Client: Which surface of the target does this binder cover?

Consultant: In the models, a patch of strands and neighbouring loops on acyl-coenzyme A thioesterase THEM4 from Acidobacteriota. Every structure and binding effect we discuss is inferred by computation, not observed.

Client: Here is the target sequence: MKQPPGRRKTASKPNFCFACGPDNPGGMHLKFISDASGQRYISRFRLNKRYTGPPDHCHGGIIATILDDAMSKLNKLRDQPAATARMTVDYLKPVPLREPLRVESREISKRGRRLTRIAEICDEKGTVLARSRGVFVLLNSRHAFRQKP

And here is the starting minibinder, 73 residues long: QLVTWNDIFYVDDDGNTVVIAGKDTFRMTYEEQRIFLGPRTPAADVILARAARDLGLDSVDAADRYMQSIHHQ

Structure prediction before any mutation:
Amino acid sequence: MKQPPGRRKTASKPNFCFACGPDNPGGMHLKFISDASGQRYISRFRLNKRYTGPPDHCHGGIIATILDDAMSKLNKLRDQPAATARMTVDYLKPVPLREPLRVESREISKRGRRLTRIAEICDEKGTVLARSRGVFVLLNSRHAFRQKP
Amino acid sequence: QLVTWNDIFYVDDDGNTVVIAGKDTFRMTYEEQRIFLGPRTPAADVILARAARDLGLDSVDAADRYMQSIHHQ
């Protein structure tokens, strides 16, 4: 006897983020998981050939996108949205295609509406390949980004 | 069973979504992912049955819970 389909969670708003949005067919589809305290976000992934910059290695702009998205995930810790105001990226070692990688992010301080965050991309041995520091600014509801229907 | 910090998610060179959980690998096309993200239909259950088999999960319902834990945002 066929079991009736289970009820799924109702659909959330579409997410077209290039880095992590499941609804963007051209996107990277990174998946982030927070720790139990919600103080860090981690994604484990590999990069395919479409992200090529130097031969067999990831484009520096894609590296920056990964780091920015990892830091942006920390917005889920707050009642208010936040936007990237500034980020710097240290490109320490080449980021290879196809090999297992990890990006981690955490928030290190808050001063008024300014949030300081860091993110690192590491290989499976824990070697830091790229690192970013970002300043994010909390937005009030009048300045929050609006998603159209 | 829920997704863990050790699980890997990526899009391979052919555009397939790949999930690696320990030694187990499940692969689906972008089209299959669209079916999975929609309502739970018989077509989605076919994809979930493959996921259960490939990831060593106990049932279609277990695969559904696993995959939803990935996409709970």
């Amino acid at each position: 006897m066929k079991q009736p389909p289970g009820r799924r969670k109702t659909a959330s708003k579409p997410n077209f983020c290039f880095a992590c949005g499941p609804d963007n067919p051209g996107g990277m589809h990174l998946k982030f998981i927070s720790d139990a305290s919600g103080q860090r976000y981690i994604s484990r992934f590999r990069l395919n050939k479409r992200y090529t910059g130097p031969p067999d290695h990831c484009h520096g702009g894609i590296i920056a996108t990964i780091l920015d998205d990892a830091m942006s995930k920390l917005n889920k810790l707050r009642d208010q949205p936040a936007a990237t105001a500034r980020m710097t990226v240290d490109y320490l070692k080449p980021v290879p295609l196809r090999e297992p990688l990890r990006v981690e992010s955490r928030e290190i301080s808050k001063r008024g509406r300014r949030l300081t965050r860091i993110a690192e991309i590491c290989d499976e041995k824990g070697t830091v390949l790229a690192r970013s520091r970002g300043v994010f600014v909390l937005l009030n509801s009048r300045h929050a980004f609006r998603q159209k229907p | 069973q829920l997704v863990t910090w050790n699980d890997i998610f990526y899009v391979d060179d052919d555009g397939n979504t790949v999930v690696i959980a320990g030694k187990d690998t499940f692969r689906m096309t972008y089209e299959e992912q669209r079916i999975f993200l929609g309502p739970r239909t018989p077509a989605a259950d076919v994809i979930l049955a493959r996921a259960a088999r490939d990831l060593g999960l106990d049932s279609v319902d277990a695969a559904d819970r696993y995959m939803q834990s990935i996409h709970h945002q």

Call the best design so far the parent sequence. In what direction, if any, would Phe9Trp + Val11Gln, in the binder's first strand, move binding?

Consultant: The starting design has no reliable placement on the target, so neither old residue has contacts to describe. Predicted binding moves downward, and the parent sequence stays. The mutant cannot be placed reliably either, which leaves the drop unexplained.

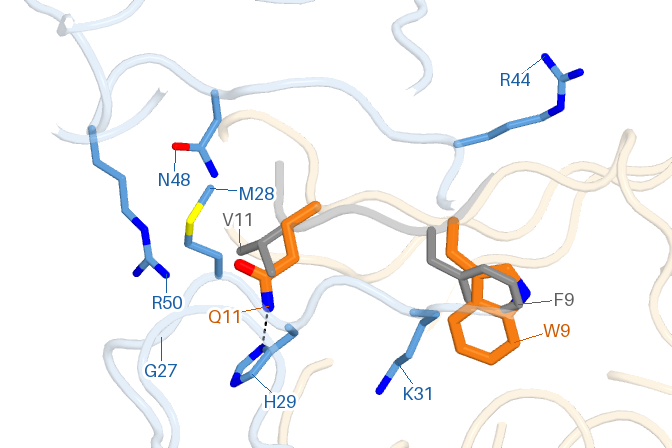
Phe9Trp + Val11Gln near target His29, Lys31, Arg44 and Asn48, with old side chains gray, new ones orange and target residues blue. Dashes in these pictures mark polar contacts in a single prediction; the text goes by what most predictions agree on, which may be fewer bonds.

Client: Binder Trp5, in a loop, likewise has no assignable contacts. If we swap in Trp5Pro, does the binder hold on any differently?

Consultant: Yes, it is predicted to hold on far better, and this becomes the parent sequence. Pro5 rests against target Ile33, Asp35 and Ile42, with a backbone hydrogen bond to Arg44. Proline's compact, rigid ring may shape the loop to fit where tryptophan does not.

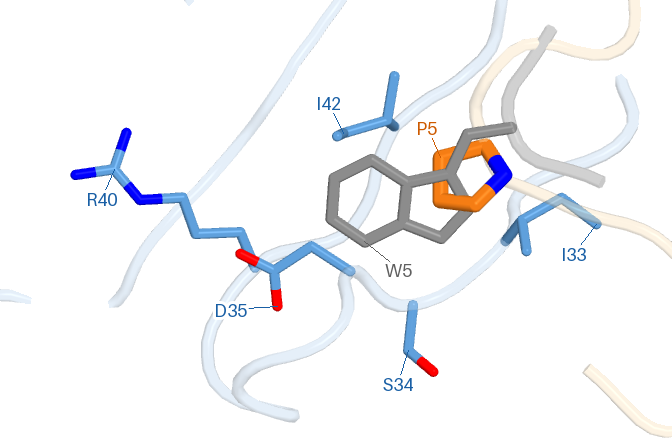
Trp5Pro beside target Ile33, Asp35 and Ile42.

Client: Binder Ile8, in the first strand, lies against target Arg44, while Arg34, in the first helix, forms a salt bridge with target Asp23. Would Ile8Glu + Arg34Lys improve our hit?

Consultant: No, it is a large predicted setback, and the mutant has no dependable docking. Glutamate gives up hydrophobic surface, and lysine keeps the charge without arginine's hydrogen-bonding geometry. Either could be responsible.

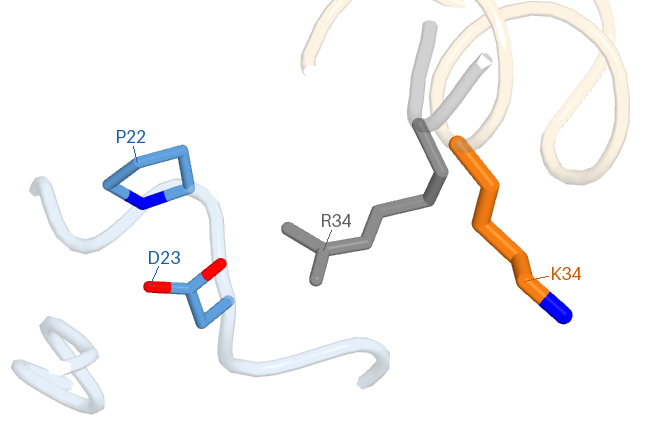
Arg34Lys near target Pro22 and Asp23.

Client: Phe36, in the binder's first helix, makes a backbone hydrogen bond to target Lys9. Does Phe36Leu represent an improvement in binding?

Consultant: Yes, a computed improvement, which is carried forward. The backbone bond now goes to target Arg8. Neither side chain makes a steady contact, so the reason is unclear.

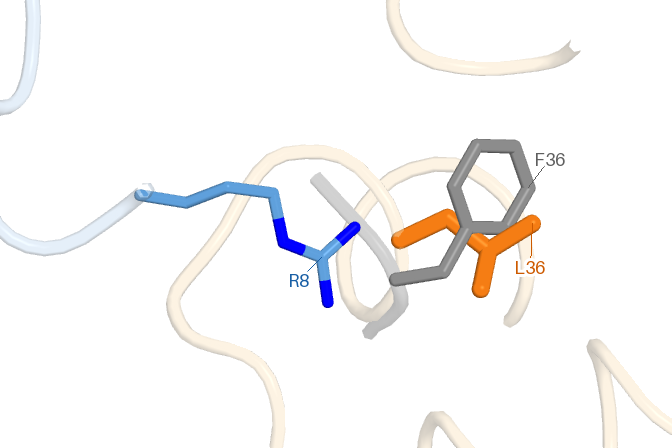
Phe36Leu near target Arg8.

Client: Val3, in the binder's opening loop, sits against target Ile33. Would Val3Phe make the binder better?

Consultant: Probably not; it looks unchanged in the predictions and is set aside. Phe3 only grazes Ile33, while binder Ile8 picks up target Phe45. The two shifts may offset each other.

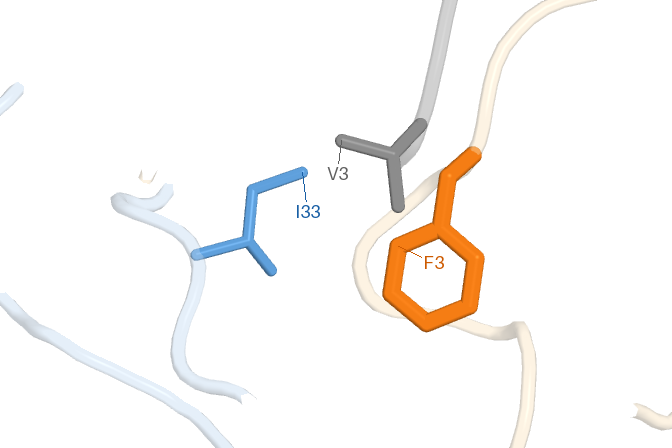
Val3Phe beside target Ile33.

Client: Gln68, in the binder's third helix, touches target Arg8. The terminal Gln73 touches target Ile33 and hydrogen-bonds to Tyr41 and the Ser34 backbone. Which way, if any, would Gln68Asp + Gln73Phe move binding?

Consultant: Sharply downward, by prediction. Asp68 meets target Arg7, and Phe73 meets target Phe32 and Ile33 without those hydrogen bonds. Although binder Ile8 gains target Phe45, the first helix loses a hydrogen bond to target Pro22 and packing against Asp23. The losses plausibly outweigh the new packing, but neither edit can be singled out.

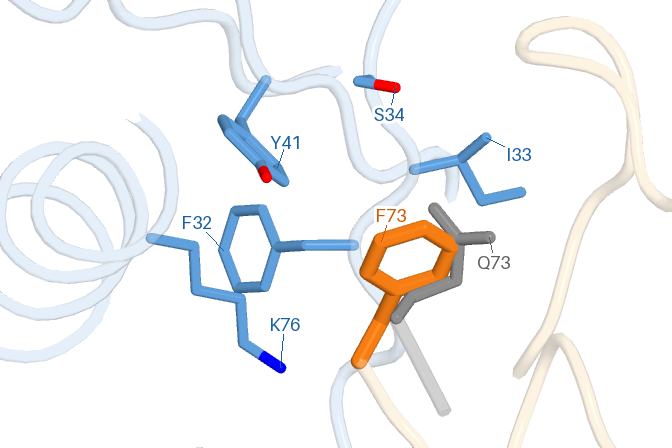
Gln73Phe among target Phe32, Ile33, Ser34 and Tyr41.

Client: His71, in the binder's third helix, has no lasting target contact. With His71Leu, does the binder hold on any differently?

Consultant: Yes, its modelled hold weakens, so histidine stays. Leu71 merely brushes target Pro22 and Lys31. Binder Gln73 shifts from target Ile33 and Ser34 to Lys31 and Phe32, and binder Tyr30 loses its bond to Pro22. That rearrangement may cost more than it returns.

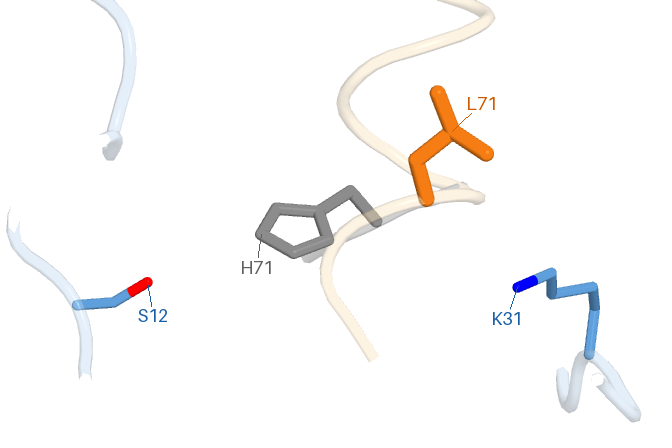
His71Leu near target Ser12 and Lys31.

Client: Would replacing the parent sequence with Asp7Thr + Tyr10His + Tyr30Phe + Leu36Arg improve our hit?

Consultant: Binder Asp7 skims target Arg44 from a loop, and Tyr10, in the first strand, lies on target Phe45 and Arg46. In the first helix, Tyr30 touches target Pro25 and His29 and bonds to the Pro22 backbone, while Leu36's backbone bonds to target Arg8. Changing all four is a large predicted setback, leaving no trustworthy placement. Losing the tyrosines' packing or hydroxyls could matter, but the effects cannot be separated.

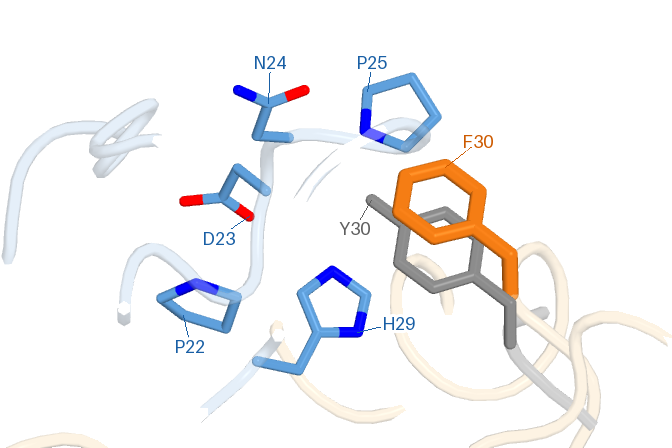
Tyr30Phe near target Pro22, Pro25 and His29.

Client: Asp13, in a binder loop, touches target Lys49, bonds to its backbone and forms a salt bridge with target Arg98. Is Asp13Asn an improvement?

Consultant: No, a large computed regression, with the binder's position becoming uncertain. Asparagine is nearly the same size but neutral, which suggests that this basic patch wants a negative charge.

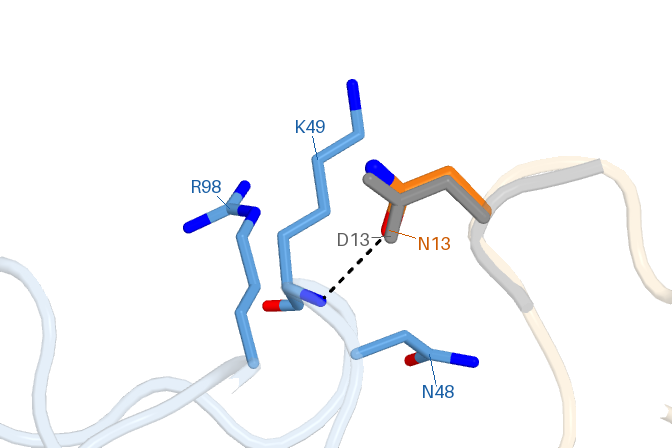
Asp13Asn near target Asn48, Lys49 and Arg98.

Client: Binder Val3 sits against target Ile33, and Ile20, in the second strand, hardly reaches target Arg46. Would Val3Phe + Ile20Glu make the binder better?

Consultant: Probably, yes. Predicted binding improves, and both edits enter the parent sequence. Glu20 forms a salt bridge with Arg46, while Phe3 grazes Ile33 and hydrogen bonds to target Pro22 and Ser34 drop out. Since Val3Phe alone is neutral, the new charge pair is the likely source of the gain.

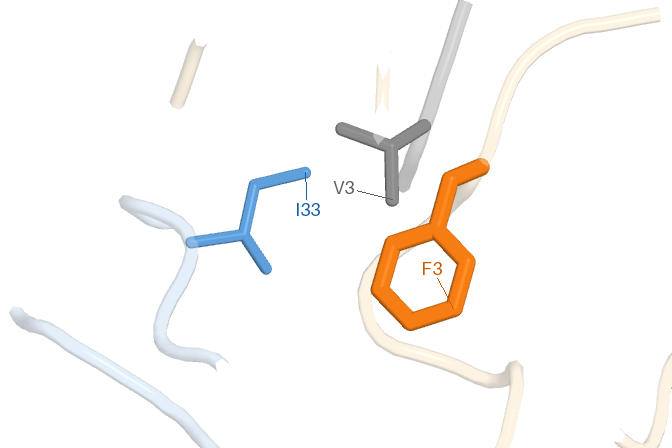
Val3Phe next to target Ile33.

Client: In what direction, if any, would Ile8Tyr + Leu37Tyr + Val46Ala + His71Leu move binding?

Consultant: Binder Ile8 now lies on target Arg44 and Phe45, and His71 on target Lys31. Leu37, in the first helix, brushes target Pro22, and Val46, in the second, has no steady contact. Predicted binding moves upward, and all four edits are kept.

Tyr8 extends the packing to target Pro100, Tyr37 settles on Pro22 and hydrogen-bonds to Lys31, and Leu71's backbone also bonds to Lys31. Ala46 stays out of contact. Binder Tyr10 and Tyr30 gain hydrogen bonds to target Arg46 and Pro22, respectively. The new tyrosines' reach may help, but no edit is isolated here, and His71Leu alone is unfavorable in the earlier background.

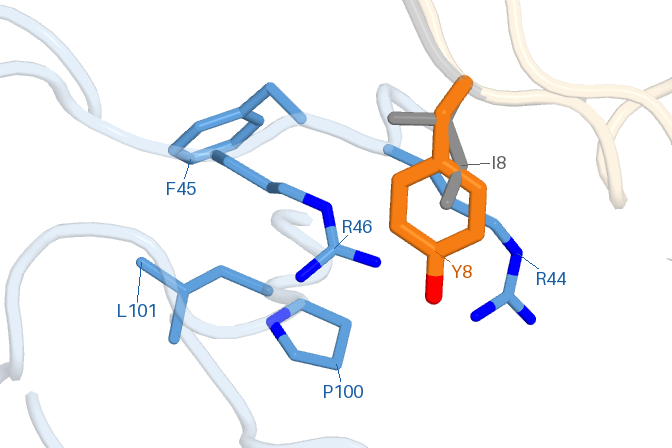
Ile8Tyr among target Arg44, Phe45 and Pro100.

Client: Binder Phe3 and Asp7 lightly touch target Ile33 and Arg44, respectively. If we swap in Phe3Trp + Asp7Leu, does the hold change?

Consultant: Yes, it is predicted to loosen. Trp3 spreads over target Ile33, Ile42 and Arg44, while Leu7 remains marginal. However, binder Pro5 loses Ile33 and binder Ile70 loses target Lys31. The larger ring may displace useful packing, or removing an acid near Arg44 may hurt.

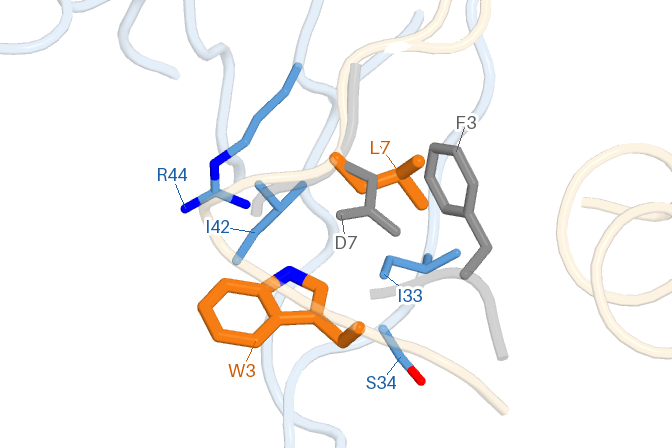
Phe3Trp + Asp7Leu near target Ile33, Ile42 and Arg44.

Client: Ile70, in the binder's third helix, leans on target Lys31. Would switching to Ile70Glu improve our hit?

Consultant: No, it is a predicted setback. Glu70 finds no stable partner, binder Tyr37 loses its bond to Lys31, and binder Arg34 loses contacts with target Pro22 and Asp23. Isoleucine probably packs against the lysine's hydrocarbon stem, so an opposite charge there need not yield a salt bridge.

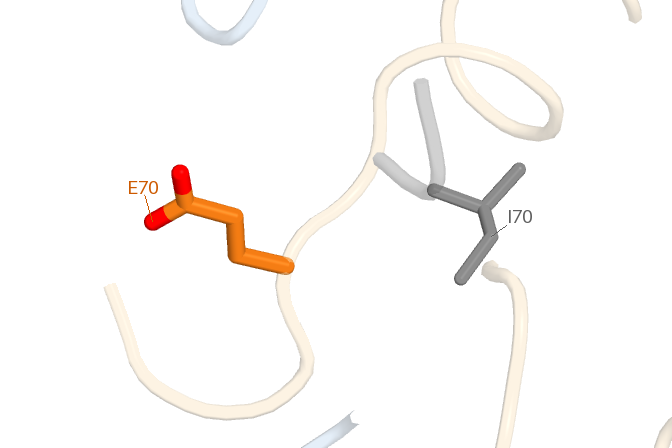
Ile70Glu, with no target residue close enough to be drawn.

Client: Asp12, in the binder's first strand, bonds through its backbone to target Asn48. Does Asp12Ser represent an improvement?

Consultant: No; computed binding is neither better nor worse, so aspartate stays. Ser12 only skims Asn48. Elsewhere, binder His72 gains target Lys9, and binder Arg40 nears the like-charged target Arg8. The acid at position 12 appears dispensable.

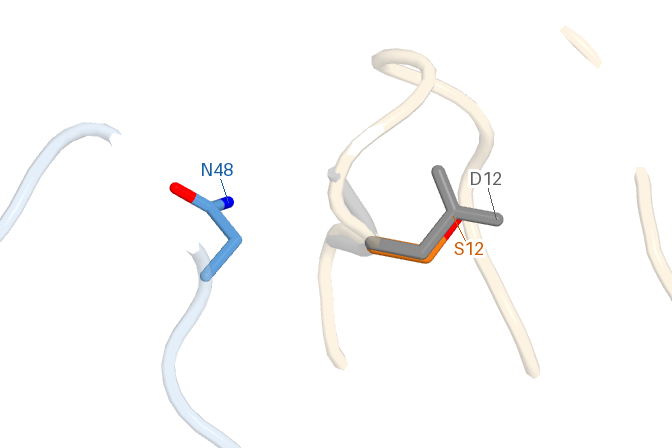
Asp12Ser beside target Asn48.

Client: His72, in the binder's tail, rests on target Arg8. Would His72Asp make the binder better?

Consultant: Probably not; predicted binding looks unchanged, and the edit is not kept. Asp72 makes no persistent contact, suggesting that the histidine's packing contributes little.

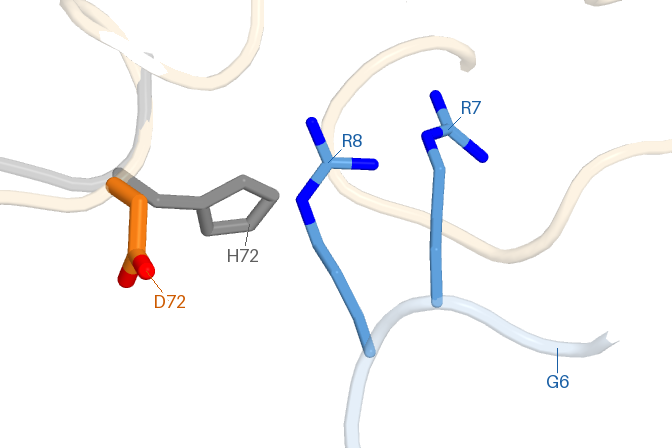
His72Asp near target Gly6, Arg7 and Arg8.

Client: Which way, if any, would Phe3Ala + Tyr8Arg + Tyr10Thr + His72Phe move binding?

Consultant: Binder Phe3 grazes target Ile33, His72 touches target Arg8, and the two tyrosines together cover target Arg44, Phe45, Arg46 and Pro100. Predicted binding falls steeply, and no convincing bound arrangement remains. Stripping both rings and adding a positive charge beside target arginines is a plausible cause, though four edits share the result.

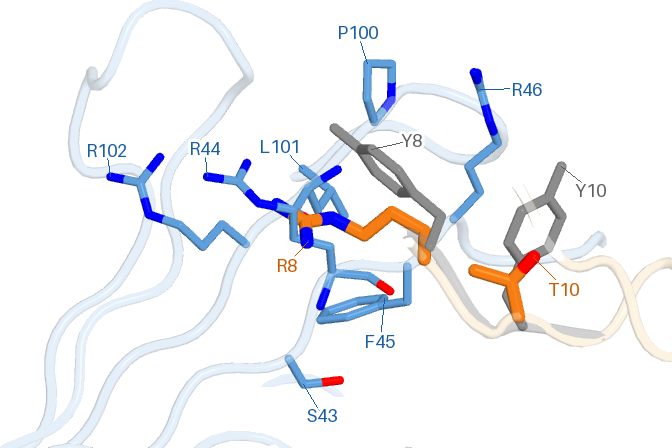
Tyr8Arg + Tyr10Thr near target Arg44, Phe45, Arg46 and Pro100.

Client: Binder Val11 touches target His29 and bonds through its backbone to target Asn48. With Val11Thr, does the binder hold on any differently?

Consultant: Not really; the modelled hold is the same as before, and valine stays. Thr11 keeps the backbone bond but loses the His29 packing. Its similar branched shape probably suits the strand equally well.

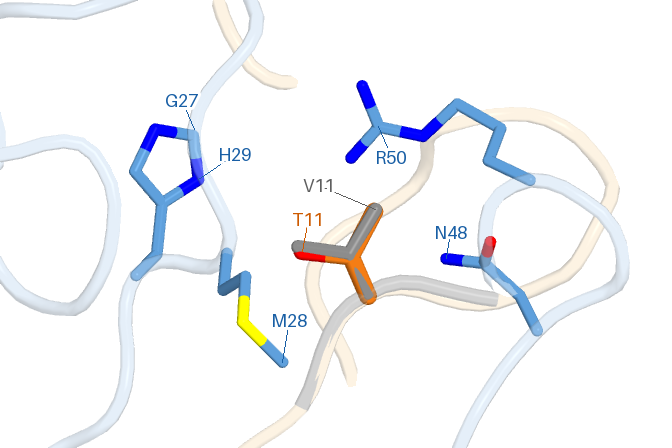
Val11Thr near target His29 and Asn48.

Client: Binder Asp13 engages target Lys49 and Arg98, and His72 rests on target Arg8. Would Asp13Ala + His72Tyr improve our hit?

Consultant: No, it is a large predicted setback. Ala13 touches target Asn48 but loses both former partners, while Tyr72 still meets Arg8. Binder Arg34 also loses packing against target Asp23. Given Asp13Asn, the missing carboxylate is the likelier cause.

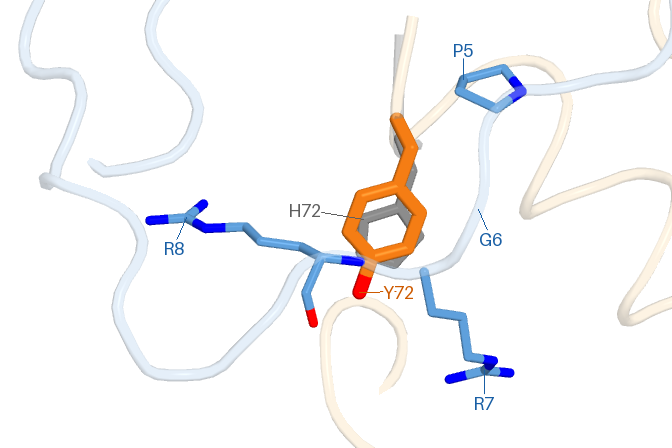
His72Tyr near target Arg7 and Arg8.

Client: With binder His72 still against target Arg8, does His72Asn represent an improvement?

Consultant: No; expected binding is about level, so histidine stays. Asn72 scarcely reaches Arg8, and the backbones of binder Leu36 and Gly38 gain bonds to target Arg7. As with aspartate, position 72 seems tolerant.

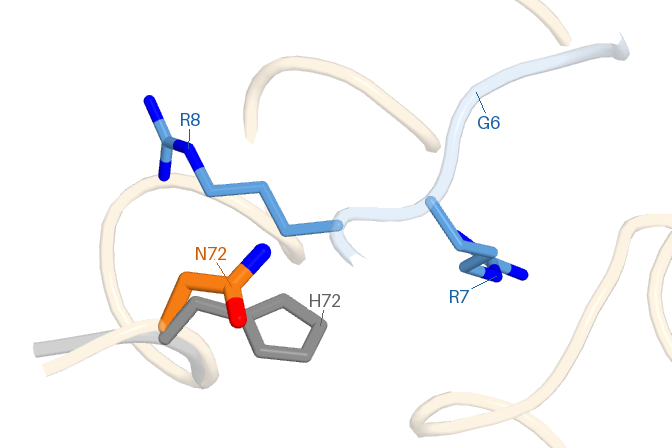
His72Asn near target Gly6, Arg7 and Arg8.

Client: Which design comes out best overall?

Consultant: The one carrying Val3Phe + Trp5Pro + Ile8Tyr + Ile20Glu + Phe36Leu + Leu37Tyr + Val46Ala + His71Leu. It is predicted to bind far better than the start, with a confidently modelled interface. Its sequence is: QLFTPNDYFYVDDDGNTVVEAGKDTFRMTYEEQRILYGPRTPAADAILARAARDLGLDSVDAADRYMQSILHQ

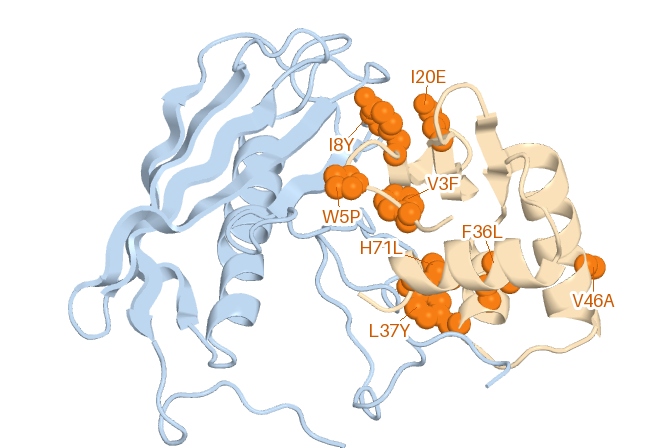
The whole final complex, with the target pale blue, the binder pale orange and side chains that differ from the start as orange spheres.

Client: So what does this target want from a binder?

Consultant: The predictions favor a binder strand running along target Arg44 to Asn48, held by backbone hydrogen bonds from binder positions 9, 11 and 12. They favor proline at 5, just before that strand, and tyrosines at 8 and 10 over target Phe45 and its flanking arginines, though the evidence for those rings comes from combined edits. They also favor well-placed acids: binder Asp13 facing target Lys49 and Arg98, and binder Glu20 facing target Arg46.

From the binder's helices, Tyr30, Arg34 and Tyr37 supply packing and hydrogen bonds around target Pro22, with Arg34 pairing with target Asp23, although none is tested alone. Binder position 36 does better with leucine than phenylalanine, and 70 with a hydrophobic side chain against target Lys31. Positions 3, 11, 12 and 72 allow some latitude.

The predictions argue against neutralizing binder Asp13, putting tryptophan at 5 or placing an acid at 70, and, less certainly, against either charge at 8. On this largely basic surface, a negative charge appears to pay only where it can reach a partner.